The target was the ribonuclease P protein component from Poribacteria bacterium.

Target sequence: MQFQTLRRRWQFERVYKEGKKFWNEVFVIYVLPNGLNENRLGIAVTKKLGKAVKRNRVKRLIRESFRLLKDKLEEGYDIVVVGRAPAITMKCQQTQAAMLDLFKRARLLKEEPDDG

Starting nanobody (VHH), numbered sequentially along the chain: EVQLVESGGGVVQPGRSLRLSCAASGFTFSDYDMHWVRQAPGKGLEWIGNIDEFGDTAYNPSLKSLVTISRDDSTNTLYLQMNSLRAEDTAIYYCARGEGYFEDDDNIIYFLDSWGKGTLVTVSS

All structures and binding effects described here were predicted by computation, and none was measured.

The first candidate carried Phe102Leu in the binder's CDR3, where the phenylalanine ring lay against target Arg7, Arg8, Arg9 and Phe12. Applied to this binder, the substitution was predicted to be highly detrimental to binding. No reliable bound arrangement was obtained. Leucine probably lacked the broad, flat face that suits arginine side chains and a neighboring ring. The starting design remained the incumbent.

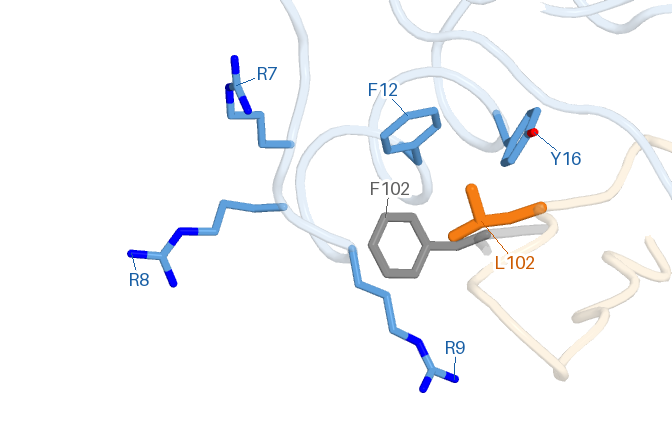
Binder Phe102Leu, with the old side chain in gray, the new one in orange, and target Arg7, Arg8, Arg9, Phe12 and Tyr16 in blue. Only one of the repeated predictions is pictured each time, with dashes for its possible hydrogen bonds; the description keeps to bonds found in a majority of the models.

Tyr101Phe removed a hydroxyl from CDR3. The tyrosine had rested on target Ala44, Val45, Thr46 and Val82, hydrogen-bonded to the Thr46 backbone, and bonded through its own backbone to target Tyr16. The net prediction was improved binding, and this candidate became the incumbent. Phenylalanine kept everything except the hydrogen bond to Thr46, suggesting that in this largely nonpolar patch the bond had not repaid the cost of stripping water from the hydroxyl.

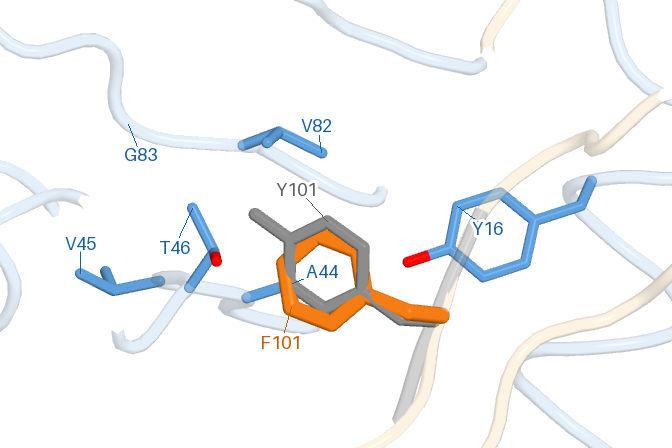
Binder Tyr101Phe with target Tyr16, Ala44, Val45, Thr46, Val82 and Gly83.

Phe101Arg put a long, positively charged side chain in place of the ring on target Ala44, Val45, Thr46 and Val82. In the model, this variant looked like a far worse binder than the incumbent and was set aside. It could not be placed on the target with confidence. A charge was probably ill suited to this nonpolar patch, especially a positive one on so basic a protein.

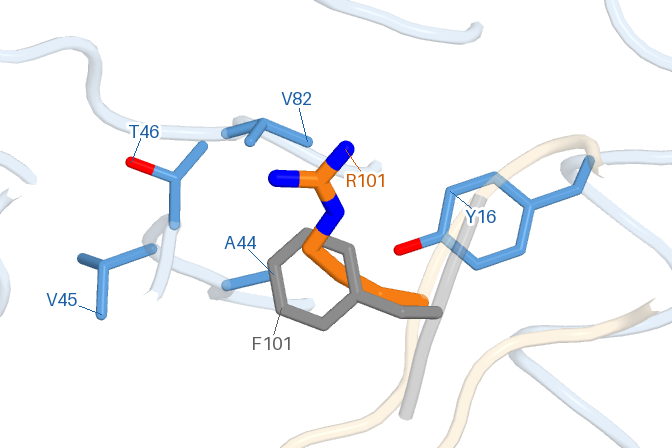
Binder Phe101Arg with target Tyr16, Ala44, Val45, Thr46 and Val82.

Phe102Glu introduced an acid where the binder's ring met target Arg7, Arg8, Arg9 and Phe12. In silico, it lowered affinity sharply, and Phe102 was retained. The binding geometry was uncertain. Although the arginines offered an opposite charge, this result and that for leucine together implied that the site depended on aromatic packing.

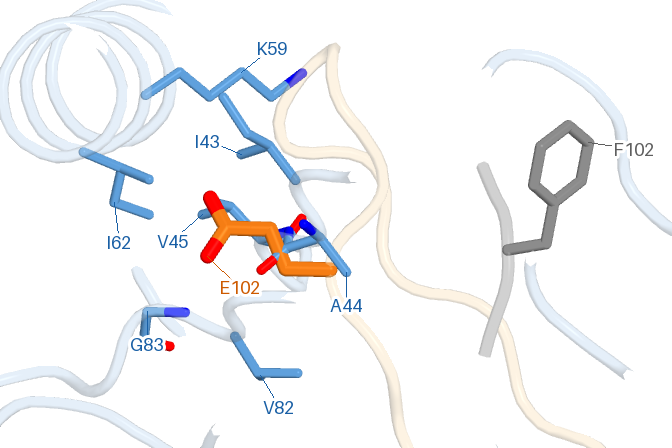
The Phe102Glu variant laid onto the earlier design's pose, with target Ile43, Ala44, Val45, Lys59, Ile62, Val82 and Gly83.

Glu103Leu replaced the CDR3 glutamate that formed a salt bridge with target Lys59. The expectation from modelling was greatly weakened binding, so the incumbent stood. No dependable complex emerged for inspection. Plausibly, a nonpolar side chain was a poor match for basic surroundings that had accommodated a carboxylate.

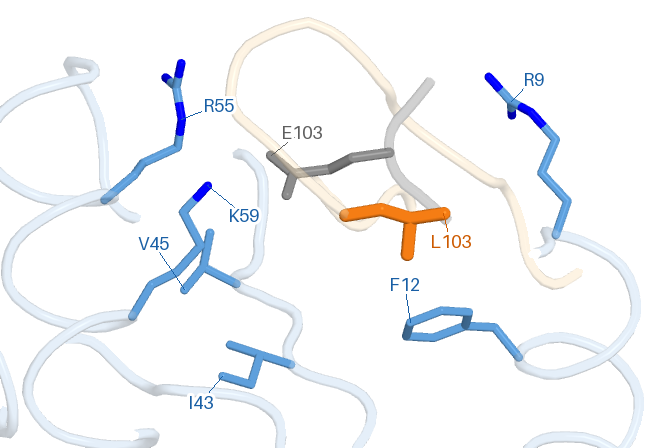
Binder Glu103Leu with target Arg9, Phe12, Ile43, Val45, Arg55 and Lys59.

Ile109Tyr enlarged a CDR3 residue that leaned on target Arg9. In this binder, the substitution was predicted to be roughly neutral, and it was not carried forward. Tyrosine also lay against Arg9, while the backbone hydrogen bond from binder Asp106 to target Lys47 disappeared. Either the ring added little, or that loss offset what it added.

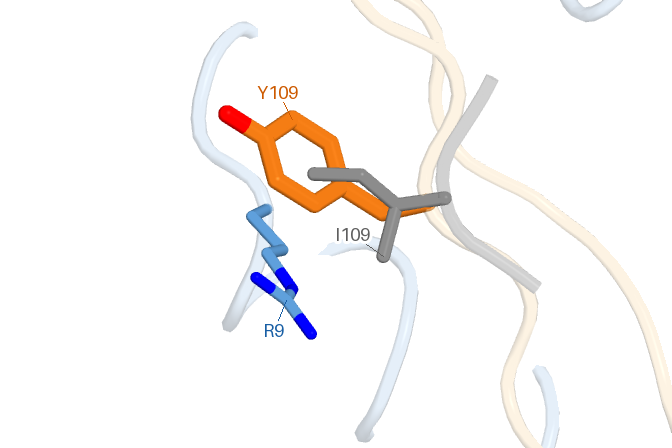
Binder Ile109Tyr beside target Arg9.

In CDR2, Glu53Phe exchanged a glutamate paired with target Lys21 for an aromatic residue. The computed verdict was improved binding, making this candidate the incumbent. The new ring packed against Trp23 and Val28 on the target's strands, and covering that hydrophobic surface was probably worth more than the ion pair. The salt bridge between binder Glu103 and target Lys59 was also absent from this model, so that particular contact appeared not to be indispensable.

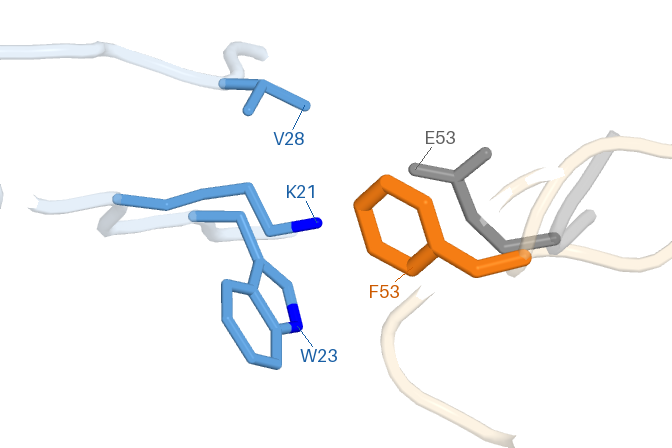
Binder Glu53Phe with target Lys21, Trp23 and Val28.

Glu99Ile altered a CDR3 glutamate that touched target Tyr16 and Tyr30, hydrogen-bonded to the latter and formed a salt bridge with Lys21. The modelled variant looked like a better binder than the incumbent and succeeded it. Isoleucine settled against Tyr16 and Lys17 on a target helix, and binder Glu103 regained its bridge to target Lys59. Nonpolar packing may have served better than a carboxylate that was costly to dehydrate, although the restored bridge could also have contributed.

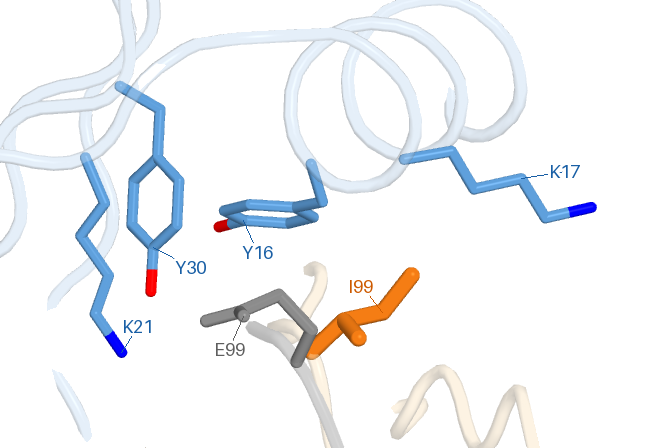
Binder Glu99Ile with target Tyr16, Lys17, Lys21 and Tyr30.

Phe111Gln placed an amide in CDR3 where a ring had spanned target Arg9, Glu13 and Tyr16, along one face of that helix. In silico, affinity fell steeply, and the substitution was discarded. Glutamine maintained contact only with Glu13, so lost coverage of Arg9 and Tyr16 was the likely cause.

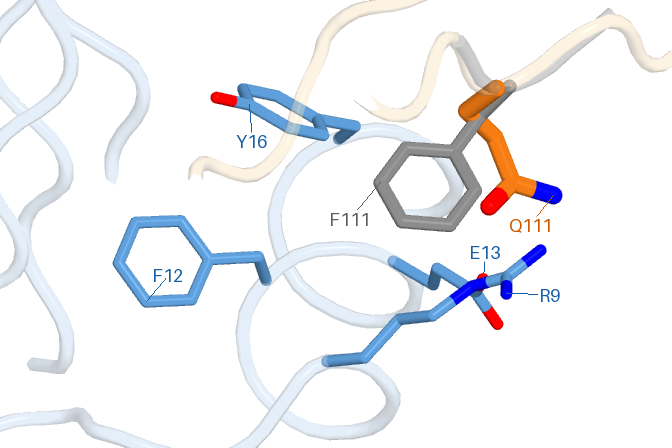
Binder Phe111Gln with target Arg9, Phe12, Glu13 and Tyr16.

Phe111Asn substituted a shorter amide for the same ring across target Arg9, Glu13 and Tyr16. Binding was expected to weaken severely, and Phe111 stayed. Asparagine merely grazed Glu13, and a new contact between binder Ile108 and target Lys47 evidently did not compensate. Both amides pointed to a need for a large hydrophobic side chain here.

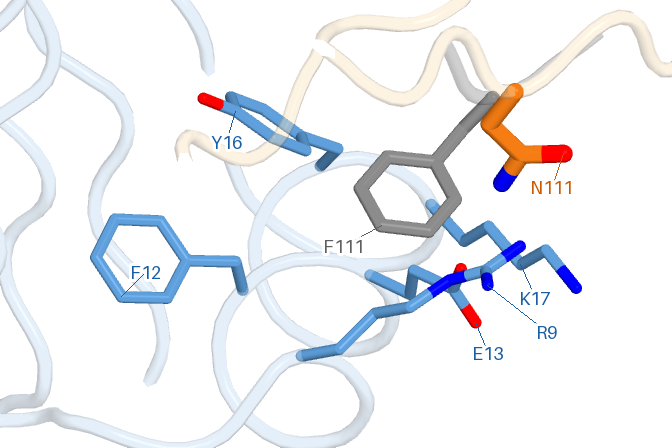
Binder Phe111Asn with target Arg9, Phe12, Glu13, Tyr16 and Lys17.

Gly100Asn added a side chain at a CDR3 position that had only brushed target Tyr16. Applied to the incumbent, it was predicted to be strongly detrimental and was not adopted. Asparagine nevertheless packed against Tyr16 and hydrogen-bonded to target Tyr30, so the contacts did not explain the result. The loop may have required a backbone shape or close fit that glycine permits.

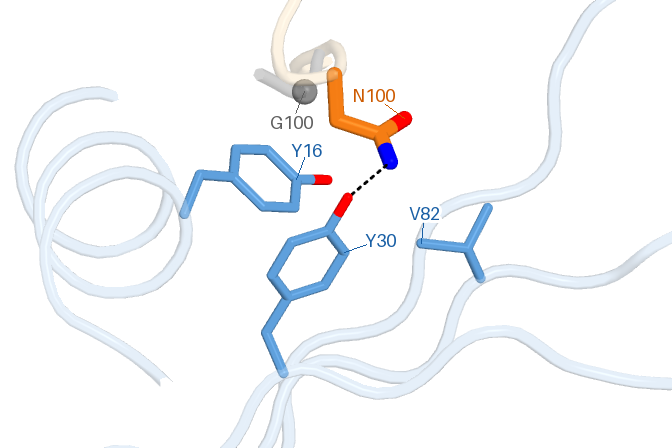
Binder Gly100Asn with target Tyr16, Tyr30 and Val82.

Phe54Asp put a short acid in place of the CDR2 ring lying on target Trp23, Val28 and Arg84. The overall prediction was much poorer binding, leaving the incumbent unchanged. Aspartate formed a salt bridge with Arg84 but gave up Trp23 and Val28, while binder Ile108 gained contact with target Lys47. As at position 53, hydrophobic coverage seemed more valuable than an ion pair.

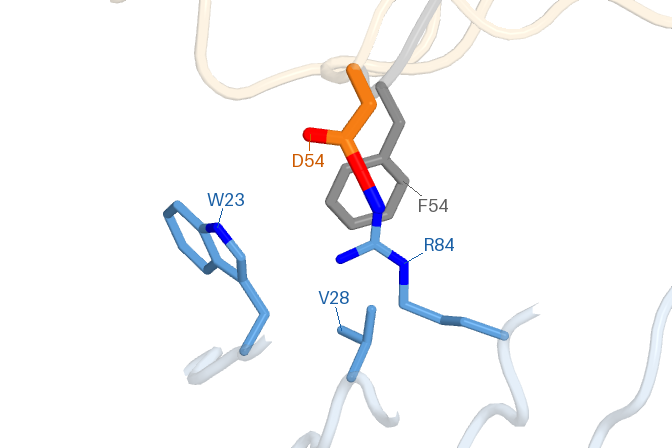
Binder Phe54Asp with target Trp23, Val28 and Arg84.

Asp106Glu lengthened an acidic CDR3 residue whose backbone hydrogen-bonded to target Lys47. As modelled, the variant looked neither better nor worse than the incumbent, which was kept. Glutamate made the same bond, consistent with a main-chain interaction that was insensitive to side-chain length.

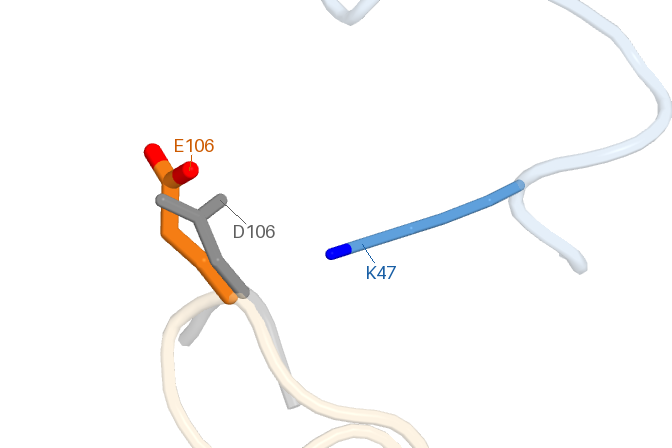
Binder Asp106Glu beside target Lys47.

Ile109Val shortened the binder side chain resting on target Arg9. In silico, affinity was essentially unaltered, and isoleucine was retained. Valine still reached Arg9. Taken with the tyrosine variant, this suggested that the contact tolerated a range of sizes.

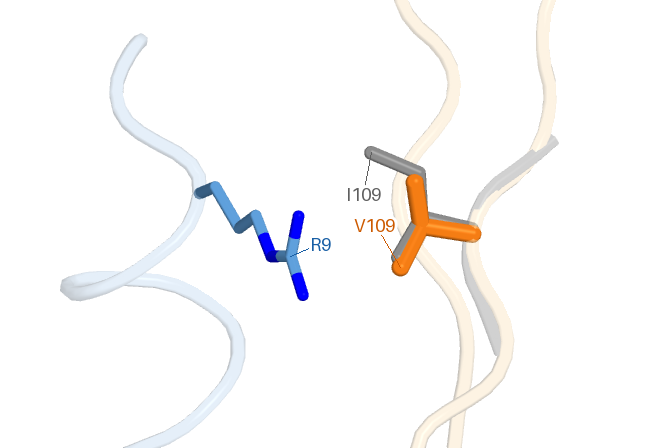
Binder Ile109Val beside target Arg9.

Ile99Pro introduced a cyclic residue where the binder's isoleucine met target Tyr16 and Lys17. The expected effect was weaker binding, so Ile99 remained. Proline touched the same residues, and binder Phe111 additionally reached target Phe12, so the contacts alone did not account for the decline. Proline's restricted backbone and missing amide hydrogen may have strained the base of CDR3.

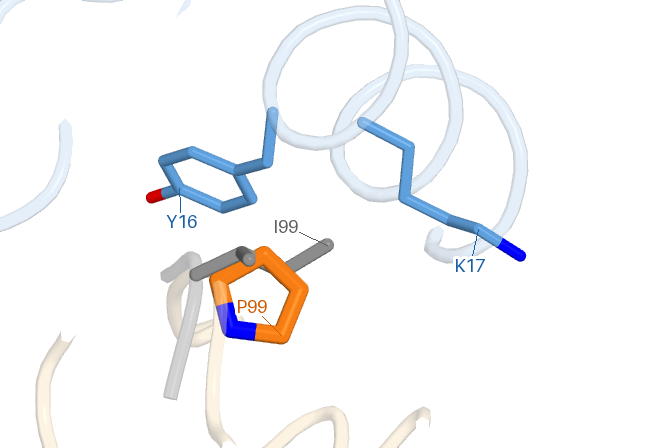
Binder Ile99Pro with target Tyr16 and Lys17.

Phe53Pro replaced the CDR2 ring that, in the incumbent, covered target Lys21, Trp23 and Val28. In this background, the substitution was predicted to be detrimental to binding and was rejected. Proline made no persistent contact with the target, and binder Phe54 lost its hold on Val28, although binder Asp31 gained contact with Trp23. Reduced hydrophobic coverage, perhaps with a change in loop shape, was the likely explanation.

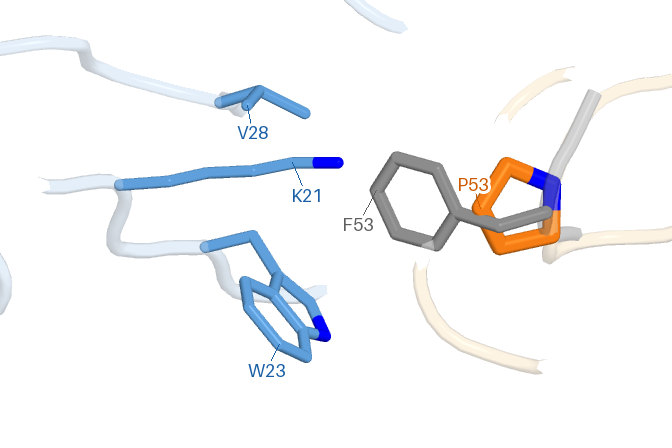
Binder Phe53Pro with target Lys21, Trp23 and Val28.

The best design overall combined Glu53Phe, Glu99Ile and Tyr101Phe. It was predicted to bind far better than the starting nanobody, and its interface was modelled with confidence.

Final sequence: EVQLVESGGGVVQPGRSLRLSCAASGFTFSDYDMHWVRQAPGKGLEWIGNIDFFGDTAYNPSLKSLVTISRDDSTNTLYLQMNSLRAEDTAIYYCARGIGFFEDDDNIIYFLDSWGKGTLVTVSS

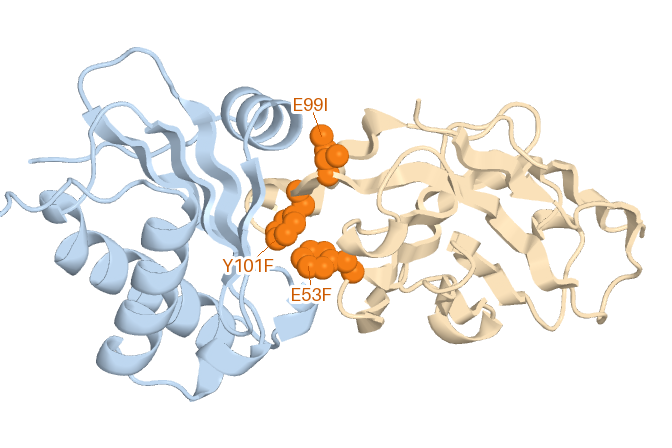
The final complex, with the target in pale blue, the binder in pale orange and the side chains that differ from the start as orange spheres.

Although the target site was rich in lysine and arginine, the predictions favored an interface carried mainly by aromatic and hydrophobic side chains. In CDR2, they favored phenylalanines at 53 and 54 over target Trp23 and Val28. In CDR3, they favored Phe101, without a hydroxyl, on the patch around target Val45 and Val82, Phe102 against target Arg7 to Arg9 and Phe12, and Ile99 and Phe111 along the helix bearing target Tyr16. They also favored keeping glycine at 100 and glutamate at 103, the latter near target Lys59.

Binder position 106 accepted either acid, and 109 accepted valine, isoleucine or tyrosine. Binder Asp31, Asp52 and Asp56 supplied polar contacts to target Lys21 or Lys48 but were never varied. The predictions argued against trading an interface ring for a smaller, polar or charged side chain, even one complementary in charge, and against proline at 53 or 99.